# Mutating a minibinder against a Parvarchaeum TFAR19-related protein

The target is the DNA-binding TFAR19-related protein from Parvarchaeum.

Target sequence: MEYGTNDIESLEQKKQLQKMRQEVLTKFLTKEARERLGNIKYGHPELADEVENMLIQSALTGRLKTIIDDKKLKELLQAISQPKKEQKIKFEDK

Starting binder: MSKKERIKILIEKIVSLYDMLIQVILDRDNLGSEEERERSERLIRRTVFFIRANKRELRRLLNS

Structure prediction before any mutation:
């Protein structure tokens, strides 16, 4: 199934990037927070990816200075996924 | 200002707003008074509003 790009160099670069991303997430998220993010990825992959990318970029630029626990991750997810009254109903898609 | 420059500015603004959101959420446990916590909640909601507004404008520019 993985047939498109089978360049060994490209595969190694993706593997290396994934390892770096995992190391950053492990360092700045508690175990429970990582588990929640992983569970969200199956149901809401775009939301999970958005949060992961934001956290990784913040960590790599040195702006993230503390470990995010499960409570804080839930608060972040709730804030960006339309938590309260900011529902703008879209009719059908385009 | 060119369309490409406007897109870059919007992306940088969105990233900056996400960084602010993270910091406000991280700092909530250090707030002592209910008034400070309520201001923090308003700041969170305002920050999310601006994120959504800037993402909407970005989509408009990318689709135009």
């Amino acid at each position: 199934m993985e047939y498109g790009t089978n360049d060994i160099e490209s595969l190694e670069q993706k593997k290396q990037l994934q390892k770096m991303r995992q190391e950053v997430l492990t360092k700045f998220l508690t175990k429970e927070a990582r588990e929640r993010l992983g569970n969200i990825k199956y149901g809401h992959p775009e939301l999970a990816d958005e949060v992961e990318n934001m956290l990784i970029q913040s960590a790599l630029t040195g702006r993230l200075k503390t470990i995010i626990d499960d409570k804080k991750l839930k608060e972040l997810l709730q804030a960006i996924s339309q938590p309260k009254k900011e529902q703008k109903i879209k009719f059908e898609d385009k | 200002m060119s369309k490409k420059e406007r897109i870059k500015i919007l992306i940088e603004k969105i990233v900056s707003l996400y960084d602010m959101l993270i910091q406000v959420i991280l700092d909530r446990d250090n707030l002592g008074s209910e008034e400070e916590r309520e201001r923090s909640e308003r700041l969170i909601r305002r920050t999310v509003f601006f994120i959504r507004a800037n993402k909407r404008e970005l989509r408009r520019l990318l689709n135009s």

Nothing here is measured: the structures and all effects on binding are a model's predictions.

## Helix 1 and the target's E50 and R63

The first variant is V15→I + Y18→W + D19→S, all in the binder's first helix. In the starting design, V15 grazes target Q57, Y18 hydrogen-bonds to target E50 and lies against E50 and M54, and D19 forms a salt bridge with target R63. The predicted binding outlook is positive, and this becomes the baseline, the design on which further mutations are made.

I15 now rests against target Q57. W18 keeps the tyrosine's contacts and adds target V51, L76 and I80. S19 gives up the salt bridge but stays against target R63 and hydrogen-bonds to S58, while binder I22 loses touch with target M54. The larger ring plausibly covers more hydrophobic surface, though no one mutation can be given the credit.

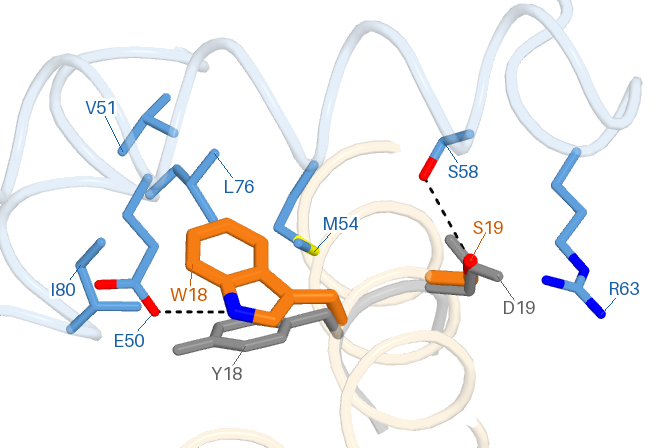
Y18→W and D19→S, with old side chains in gray, new ones in orange, and target E50, V51, M54, S58, R63, L76 and I80 in blue. Dashes in these pictures mark polar contacts in a single prediction; the text follows the consensus of the predictions, so the two can differ.

D27→R reverses the charge of a helix 1 residue that has no lasting contact with the target. If you make it in this baseline, predicted binding goes down sharply, so D27 stays. The model can no longer place the binder with confidence, and the contacts don't explain why.

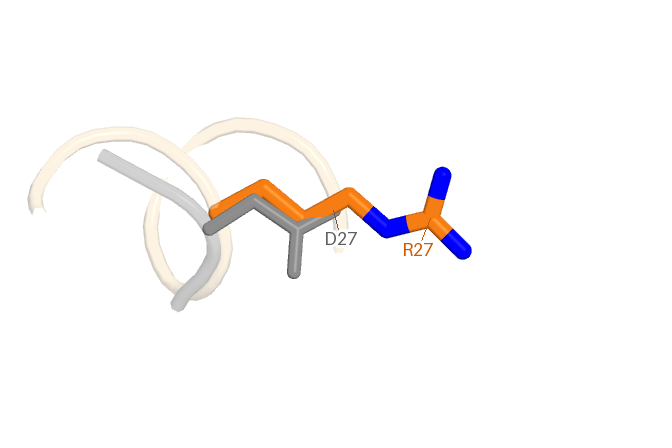
D27→R on the binder, with no target residue near enough to draw.

L21→N puts a polar amide in place of a helix 1 leucine that leans on target L76. The model suggests that this leaves affinity far lower than before, and the baseline keeps its leucine. No reliable bound arrangement emerges. Asparagine is close to leucine in size, but burying its amide against a hydrocarbon side chain probably costs hydrogen bonds to water with little in return.

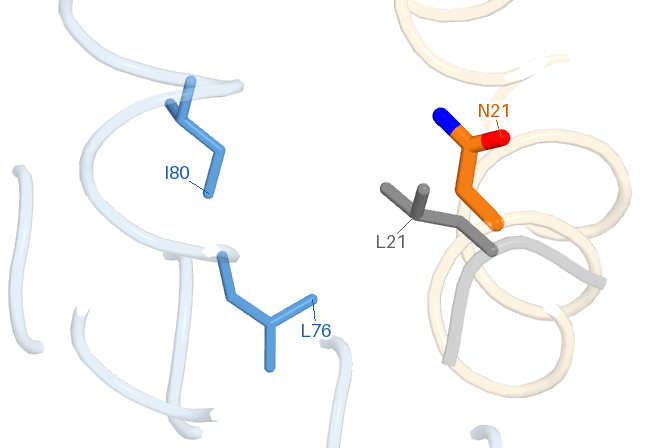
L21→N beside target L76 and I80.

Q23→E adds a negative charge where the helix 1 glutamine only brushes target R63. The modelled outlook for binding is negative, and the mutation is dropped. You might expect a salt bridge to the arginine, but E23 finds no steady partner. Binder S19 also loses its hydrogen bond to target S58, and binder I22 its contact with target L76, which suggests that the helix sits less snugly.

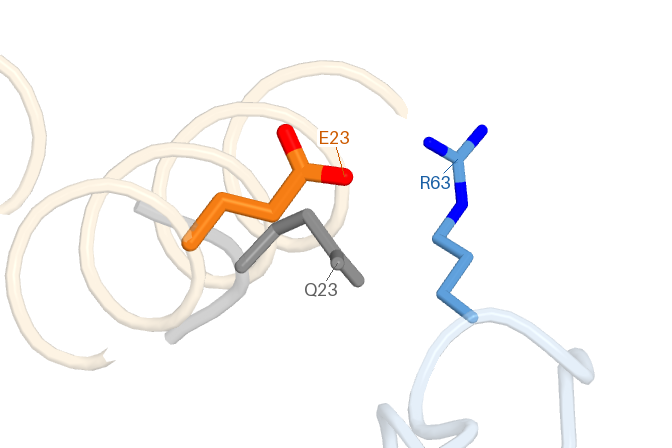
Q23→E near target R63.

## Helix 2 and the connecting loop

K55→H changes a lysine in the binder's second helix that lies against target E50 and forms a salt bridge with it. Make this swap and computed binding falls steeply, so K55 is retained. The binder's position becomes uncertain. Histidine is shorter and mostly uncharged at neutral pH, so it probably cannot maintain the ion pair.

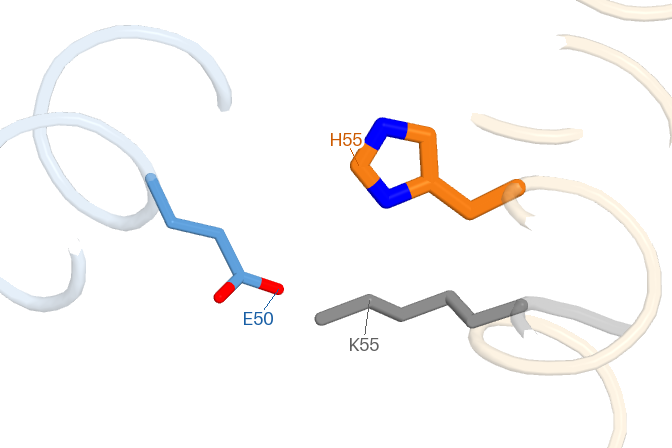
K55→H near target E50.

Next door, R56→Y replaces an arginine that makes no persistent target contact. According to the model, affinity stays about where it was, and the baseline is unchanged. The tyrosine doesn't engage the target either, which is presumably why such a different side chain matters so little.

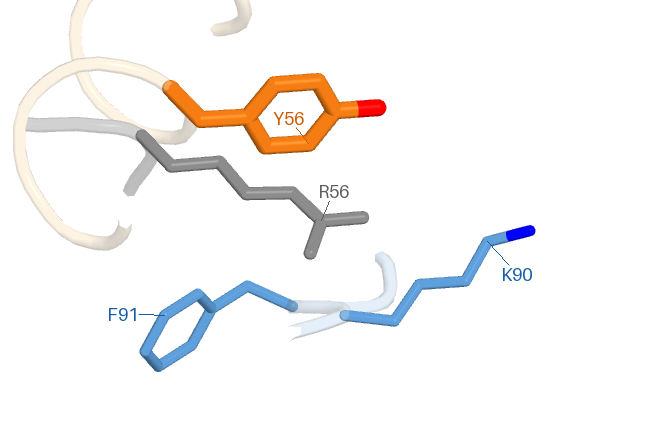
R56→Y with target K90 and F91.

L21→V + Q23→N + D29→N alters the leucine on target L76, the glutamine at the edge of target R63, and a loop aspartate that forms salt bridges with target K71 and K72. The predicted outlook is strongly negative, and the set is discarded. The model gives no dependable complex to inspect. Valine has less reach than leucine and suits helices less well, and N29 lacks the charge to pair with lysines. Either could contribute, but this variant cannot separate the mutations.

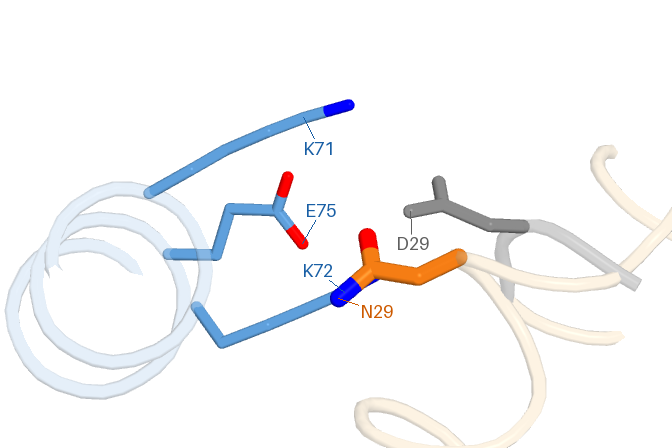
D29→N, overlaid on the baseline pose, with target K71, K72 and E75.

## The hydrophobic patch around target L76

I25→W enlarges a helix 1 residue that nestles against target K72, E75 and L76, with a hydrogen bond from its backbone to K72. If you make this mutation, binding is expected to go down, so I25 stays.

W25 touches target M54, L55, I68, K72 and L76, keeps the backbone hydrogen bond and adds one to the backbone of K72. Elsewhere, though, binder I15 leaves target Q57, W18 leaves target L76, and S19 loses its bond to target S58. The bulky ring seems to gain its own contacts by displacing the rest of the helix.

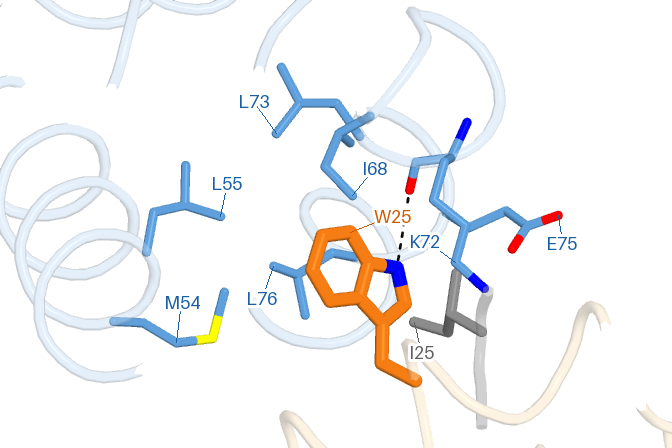
I25→W among target M54, L55, I68, K72, L73, E75 and L76.

I25→F tries a smaller aromatic ring in place of the same isoleucine, against target K72, E75 and L76. The model puts affinity far below the baseline's, and isoleucine is again retained. This time the binder has no well-defined placement. Since phenylalanine fares worse than the larger tryptophan, volume alone is not the explanation; the site may prefer isoleucine's branched shape to a flat ring.

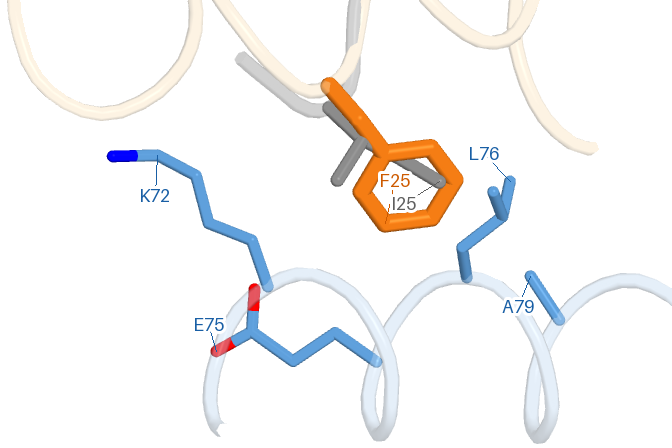
I25→F with target K72, E75, L76 and A79.

L21→A trims the binder leucine that contacts target L76 to a methyl group. Its computed binding outlook is very poor, so it is not carried forward. The model cannot settle on a complex. Alanine is nonpolar and an excellent helix former, so together with the asparagine result, this suggests that position 21 needs both hydrophobicity and reach.

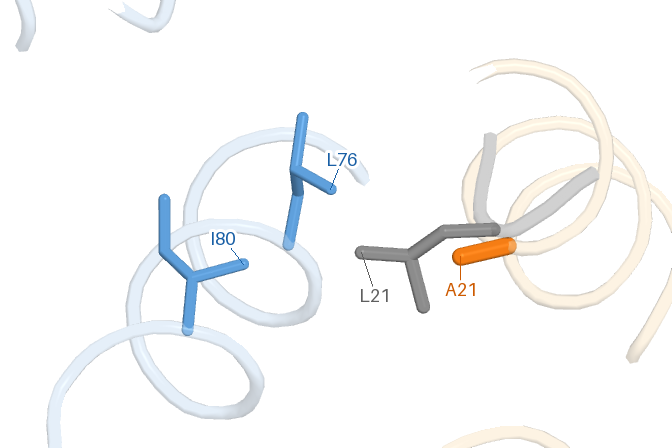
L21→A, overlaid on the baseline pose, with target L76 and I80.

## The rim and the outer surface

D29→E + R52→L + R56→E spans the loop and helix 2. In the baseline, D29 pairs with target K71 and K72, R52 hydrogen-bonds to the backbone of target I80 and forms a salt bridge with target E86, and R56 has no regular partner. Make all three and predicted binding drops a long way, leaving the baseline as it is.

No trustworthy pose remains. Leucine cannot reproduce the polar contacts of R52, and the longer E29 may misplace its charge. Position 56 tolerates tyrosine, but that says little about an acid, so any of the three could be involved.

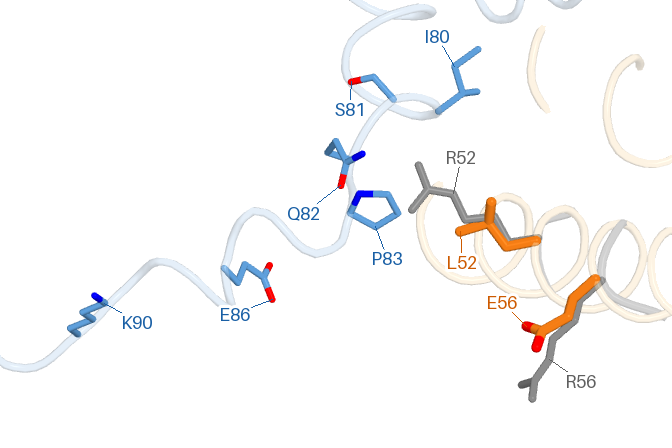
R52→L and R56→E with target I80, S81, Q82, P83, E86 and K90.

I15→F puts a ring on helix 1 where isoleucine rests on target Q57. The model suggests that affinity ends up lower than before, so I15 is kept. It is unsure where this variant sits, and a reasonable guess is that the rigid ring fits this spot less well than a compact aliphatic group.

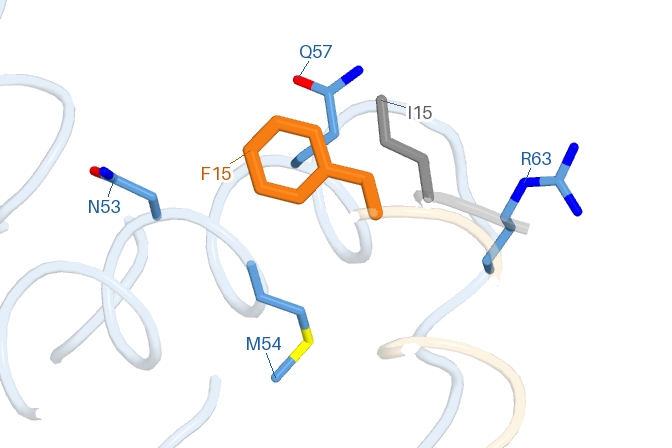
I15→F near target N53, M54, Q57 and R63.

S40→N exchanges one small polar residue for another at a helix 2 position with no sustained target contact. The predicted outlook is favorable, and the variant becomes the baseline. N40 doesn't engage the target either, although binder R28 now lies against target E75. Any effect is presumably indirect, and the contacts offer no clear cause.

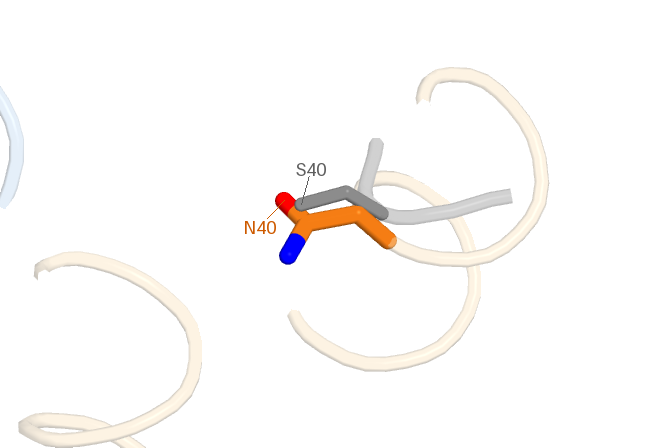
S40→N on the binder, with no target residue within drawing range.

I15→L + W18→R + I25→Y changes three helix 1 residues. Here I15 touches target Q57, W18 covers target E50, M54 and I80, and I25 meets target E75 and L76 while its backbone bonds to K72. With these mutations, modelled binding goes down heavily, and none is kept. The bound geometry is unresolved. Arginine brings charge to a largely hydrophobic patch, and tyrosine adds another ring at position 25, so both are plausible causes, though neither is isolated.

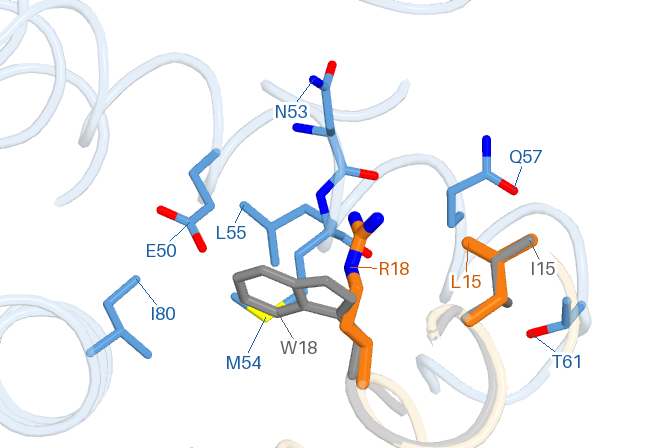
W18→R and I15→L, overlaid on the baseline pose, with target E50, N53, M54, L55, Q57, T61 and I80.

D27→R comes up again, now in the baseline carrying N40, where D27 still has no steady target partner. The model suggests that it leaves affinity higher than before, and R27 joins the baseline.

The arginine makes no lasting contact itself, and binder R28 loses its recent packing against target E75, so the contacts don't account for the gain. The same mutation is strongly unfavorable in a design that differs only at position 40. That could reflect sequence context or variability in the prediction, and it supports no general rule about charge here.

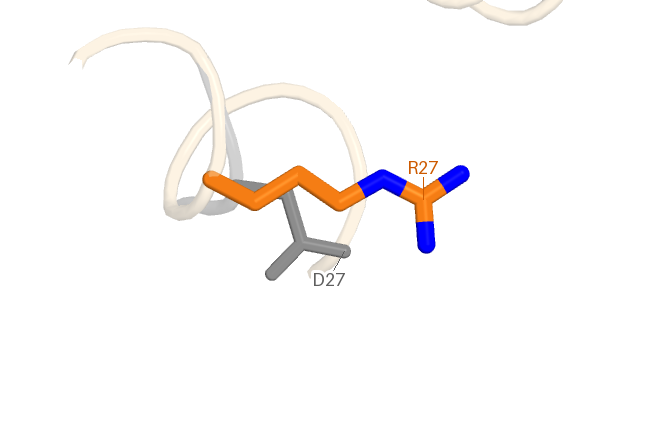
D27→R in the N40 background, with no target residue close enough to show.

## The helix 1 contact face and its polar neighbors

I22→V + I25→E + L26→M alters a hydrophobic stretch of helix 1. I22 contacts target M54, L55 and L76; I25 contacts target E75 and L76 and bonds through its backbone to K72; and L26 contacts target T66, I68 and K72. The computed outlook is strongly unfavorable, so the baseline stands. The model finds no convincing way to seat the binder. E25 would put an acid beside target E75 and against L76, a likely penalty, though the smaller V22 and more flexible M26 may also loosen the fit.

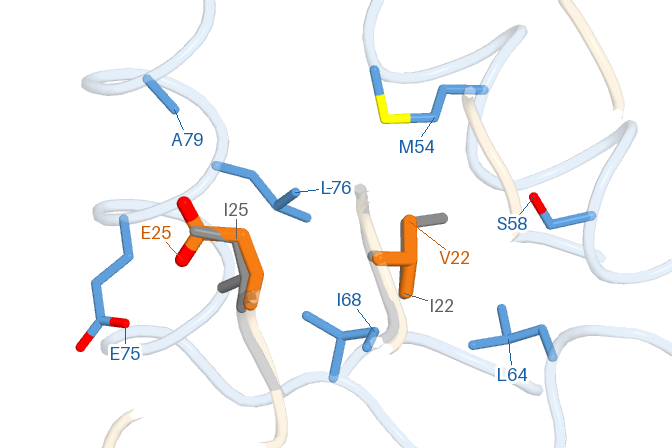
I22→V and I25→E, overlaid on the baseline pose, with target M54, S58, L64, I68, E75, L76 and A79.

I22→M + D29→G + K55→L replaces the isoleucine on target M54, L55 and L76, the aspartate paired with target K71 and K72, and the lysine paired with target E50. D29 also sits near the like-charged target E75. If you make this set, expected binding goes down sharply, and it is set aside. The complex is too uncertain to read contacts from. Losing salt bridges at both ends of the hydrophobic patch probably outweighs any relief from repulsion by E75, while methionine's part is unknown.

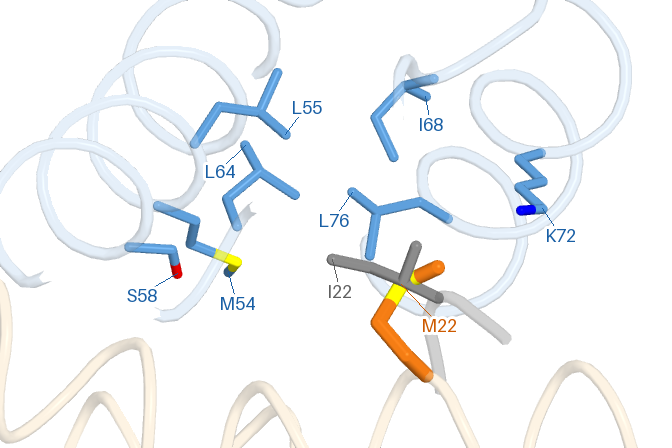
I22→M among target M54, L55, S58, L64, I68, K72 and L76.

I15→V + S19→A + K55→A shortens the isoleucine on target Q57, the serine that bonds to target S58 and touches R63, and the lysine paired with target E50. The model indicates much lower affinity, so the baseline keeps all three residues.

V15 still touches target Q57 and A19 still touches R63, but the hydrogen bond to S58 is gone and A55 no longer engages the target. This points to the lost polar interactions, in line with K55→H, without showing how they share the cost.

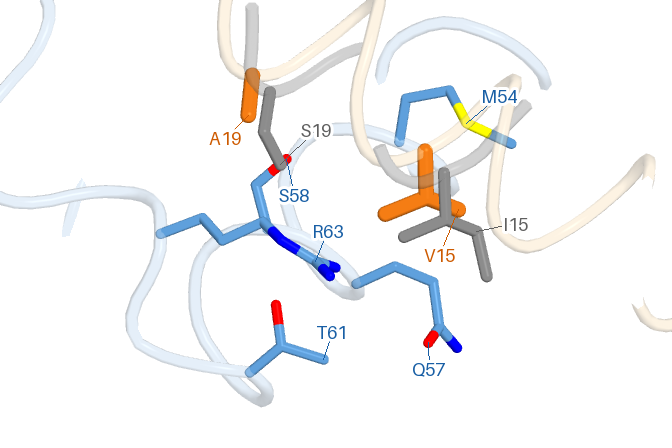
S19→A and I15→V with target M54, Q57, S58, T61 and R63.

I14→K + Q23→N + R45→K involves two residues with no steady target contact, I14 in helix 1 and R45 in helix 2, along with Q23, which just skims target R63. The predicted binding outlook is positive, and the variant becomes the baseline.

K14 lies along target E50 and M54 and forms a salt bridge with E50, N23 hydrogen-bonds to the backbone of target R63, and K45 stays unengaged. Lysine seems suited to position 14 because its hydrocarbon stem can meet methionine while its tip pairs with glutamate. K14 and N23 are both plausible contributors, but neither is tested alone. Q23→N also appears in the unfavorable set with L21→V and D29→N, which makes those two the likelier culprits there.

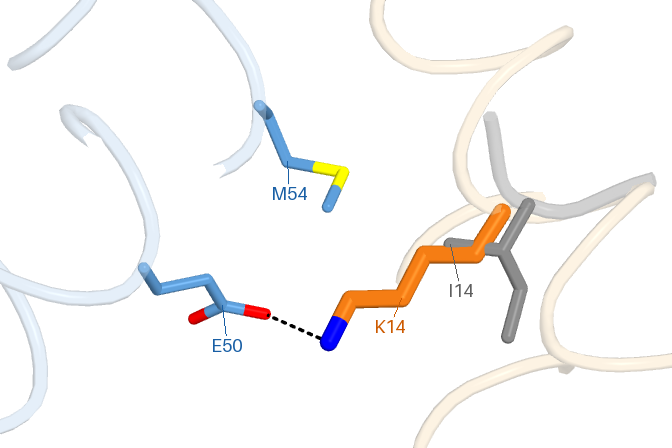
I14→K beside target E50 and M54.

## The interface as a whole

The best design overall carries I14→K + V15→I + Y18→W + D19→S + Q23→N + D27→R + S40→N + R45→K. It is predicted to bind far better than the start, and the model is confident about its interface.

Final binder: MSKKERIKILIEKKISLWSMLINVILRRDNLGSEEERERNERLIKRTVFFIRANKRELRRLLNS

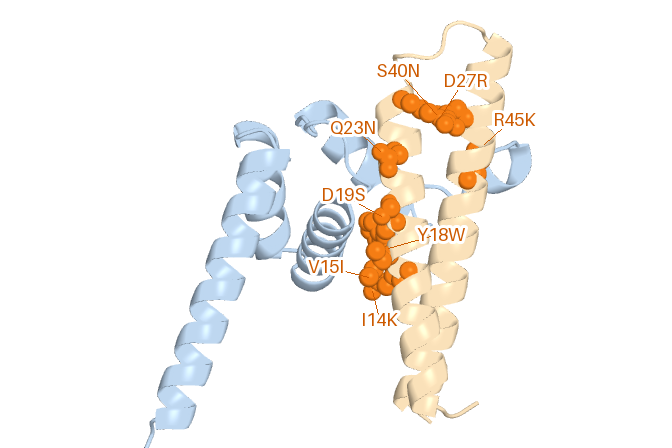
The final complex, with the target in pale blue, the binder in pale orange, and side chains that differ from the start as orange spheres.

The predictions favor a hydrophobic stripe along binder helix 1. A large aromatic, W18, covers target V51, M54, L76 and I80. Medium-sized aliphatic residues follow, with L21, I22 and I25 gathered around target L76 and L26 against target I68 and K72. At the margins, I15 meets target M54 and Q57, and V48 from helix 2 meets target A79. Single mutations support L21, I25 and I15 most directly; the others rest on modelled contacts and, in some cases, combined mutations.

Around that stripe, the predictions favor complementary charges: lysines at 14 and 55 for target E50, arginine at 28 for target E75, and aspartate at 29 for target K71 and K72. Short polar residues at 19 and 23 supply hydrogen bonds to target S58 and the backbone of R63.

They argue against a small or polar residue at 21, aromatic rings at 25, phenylalanine at 15, glutamate at 23 and loss of the lysine at 55. Charges at 18 or 25 and replacements for D29 also look risky, although they appear only in combined variants.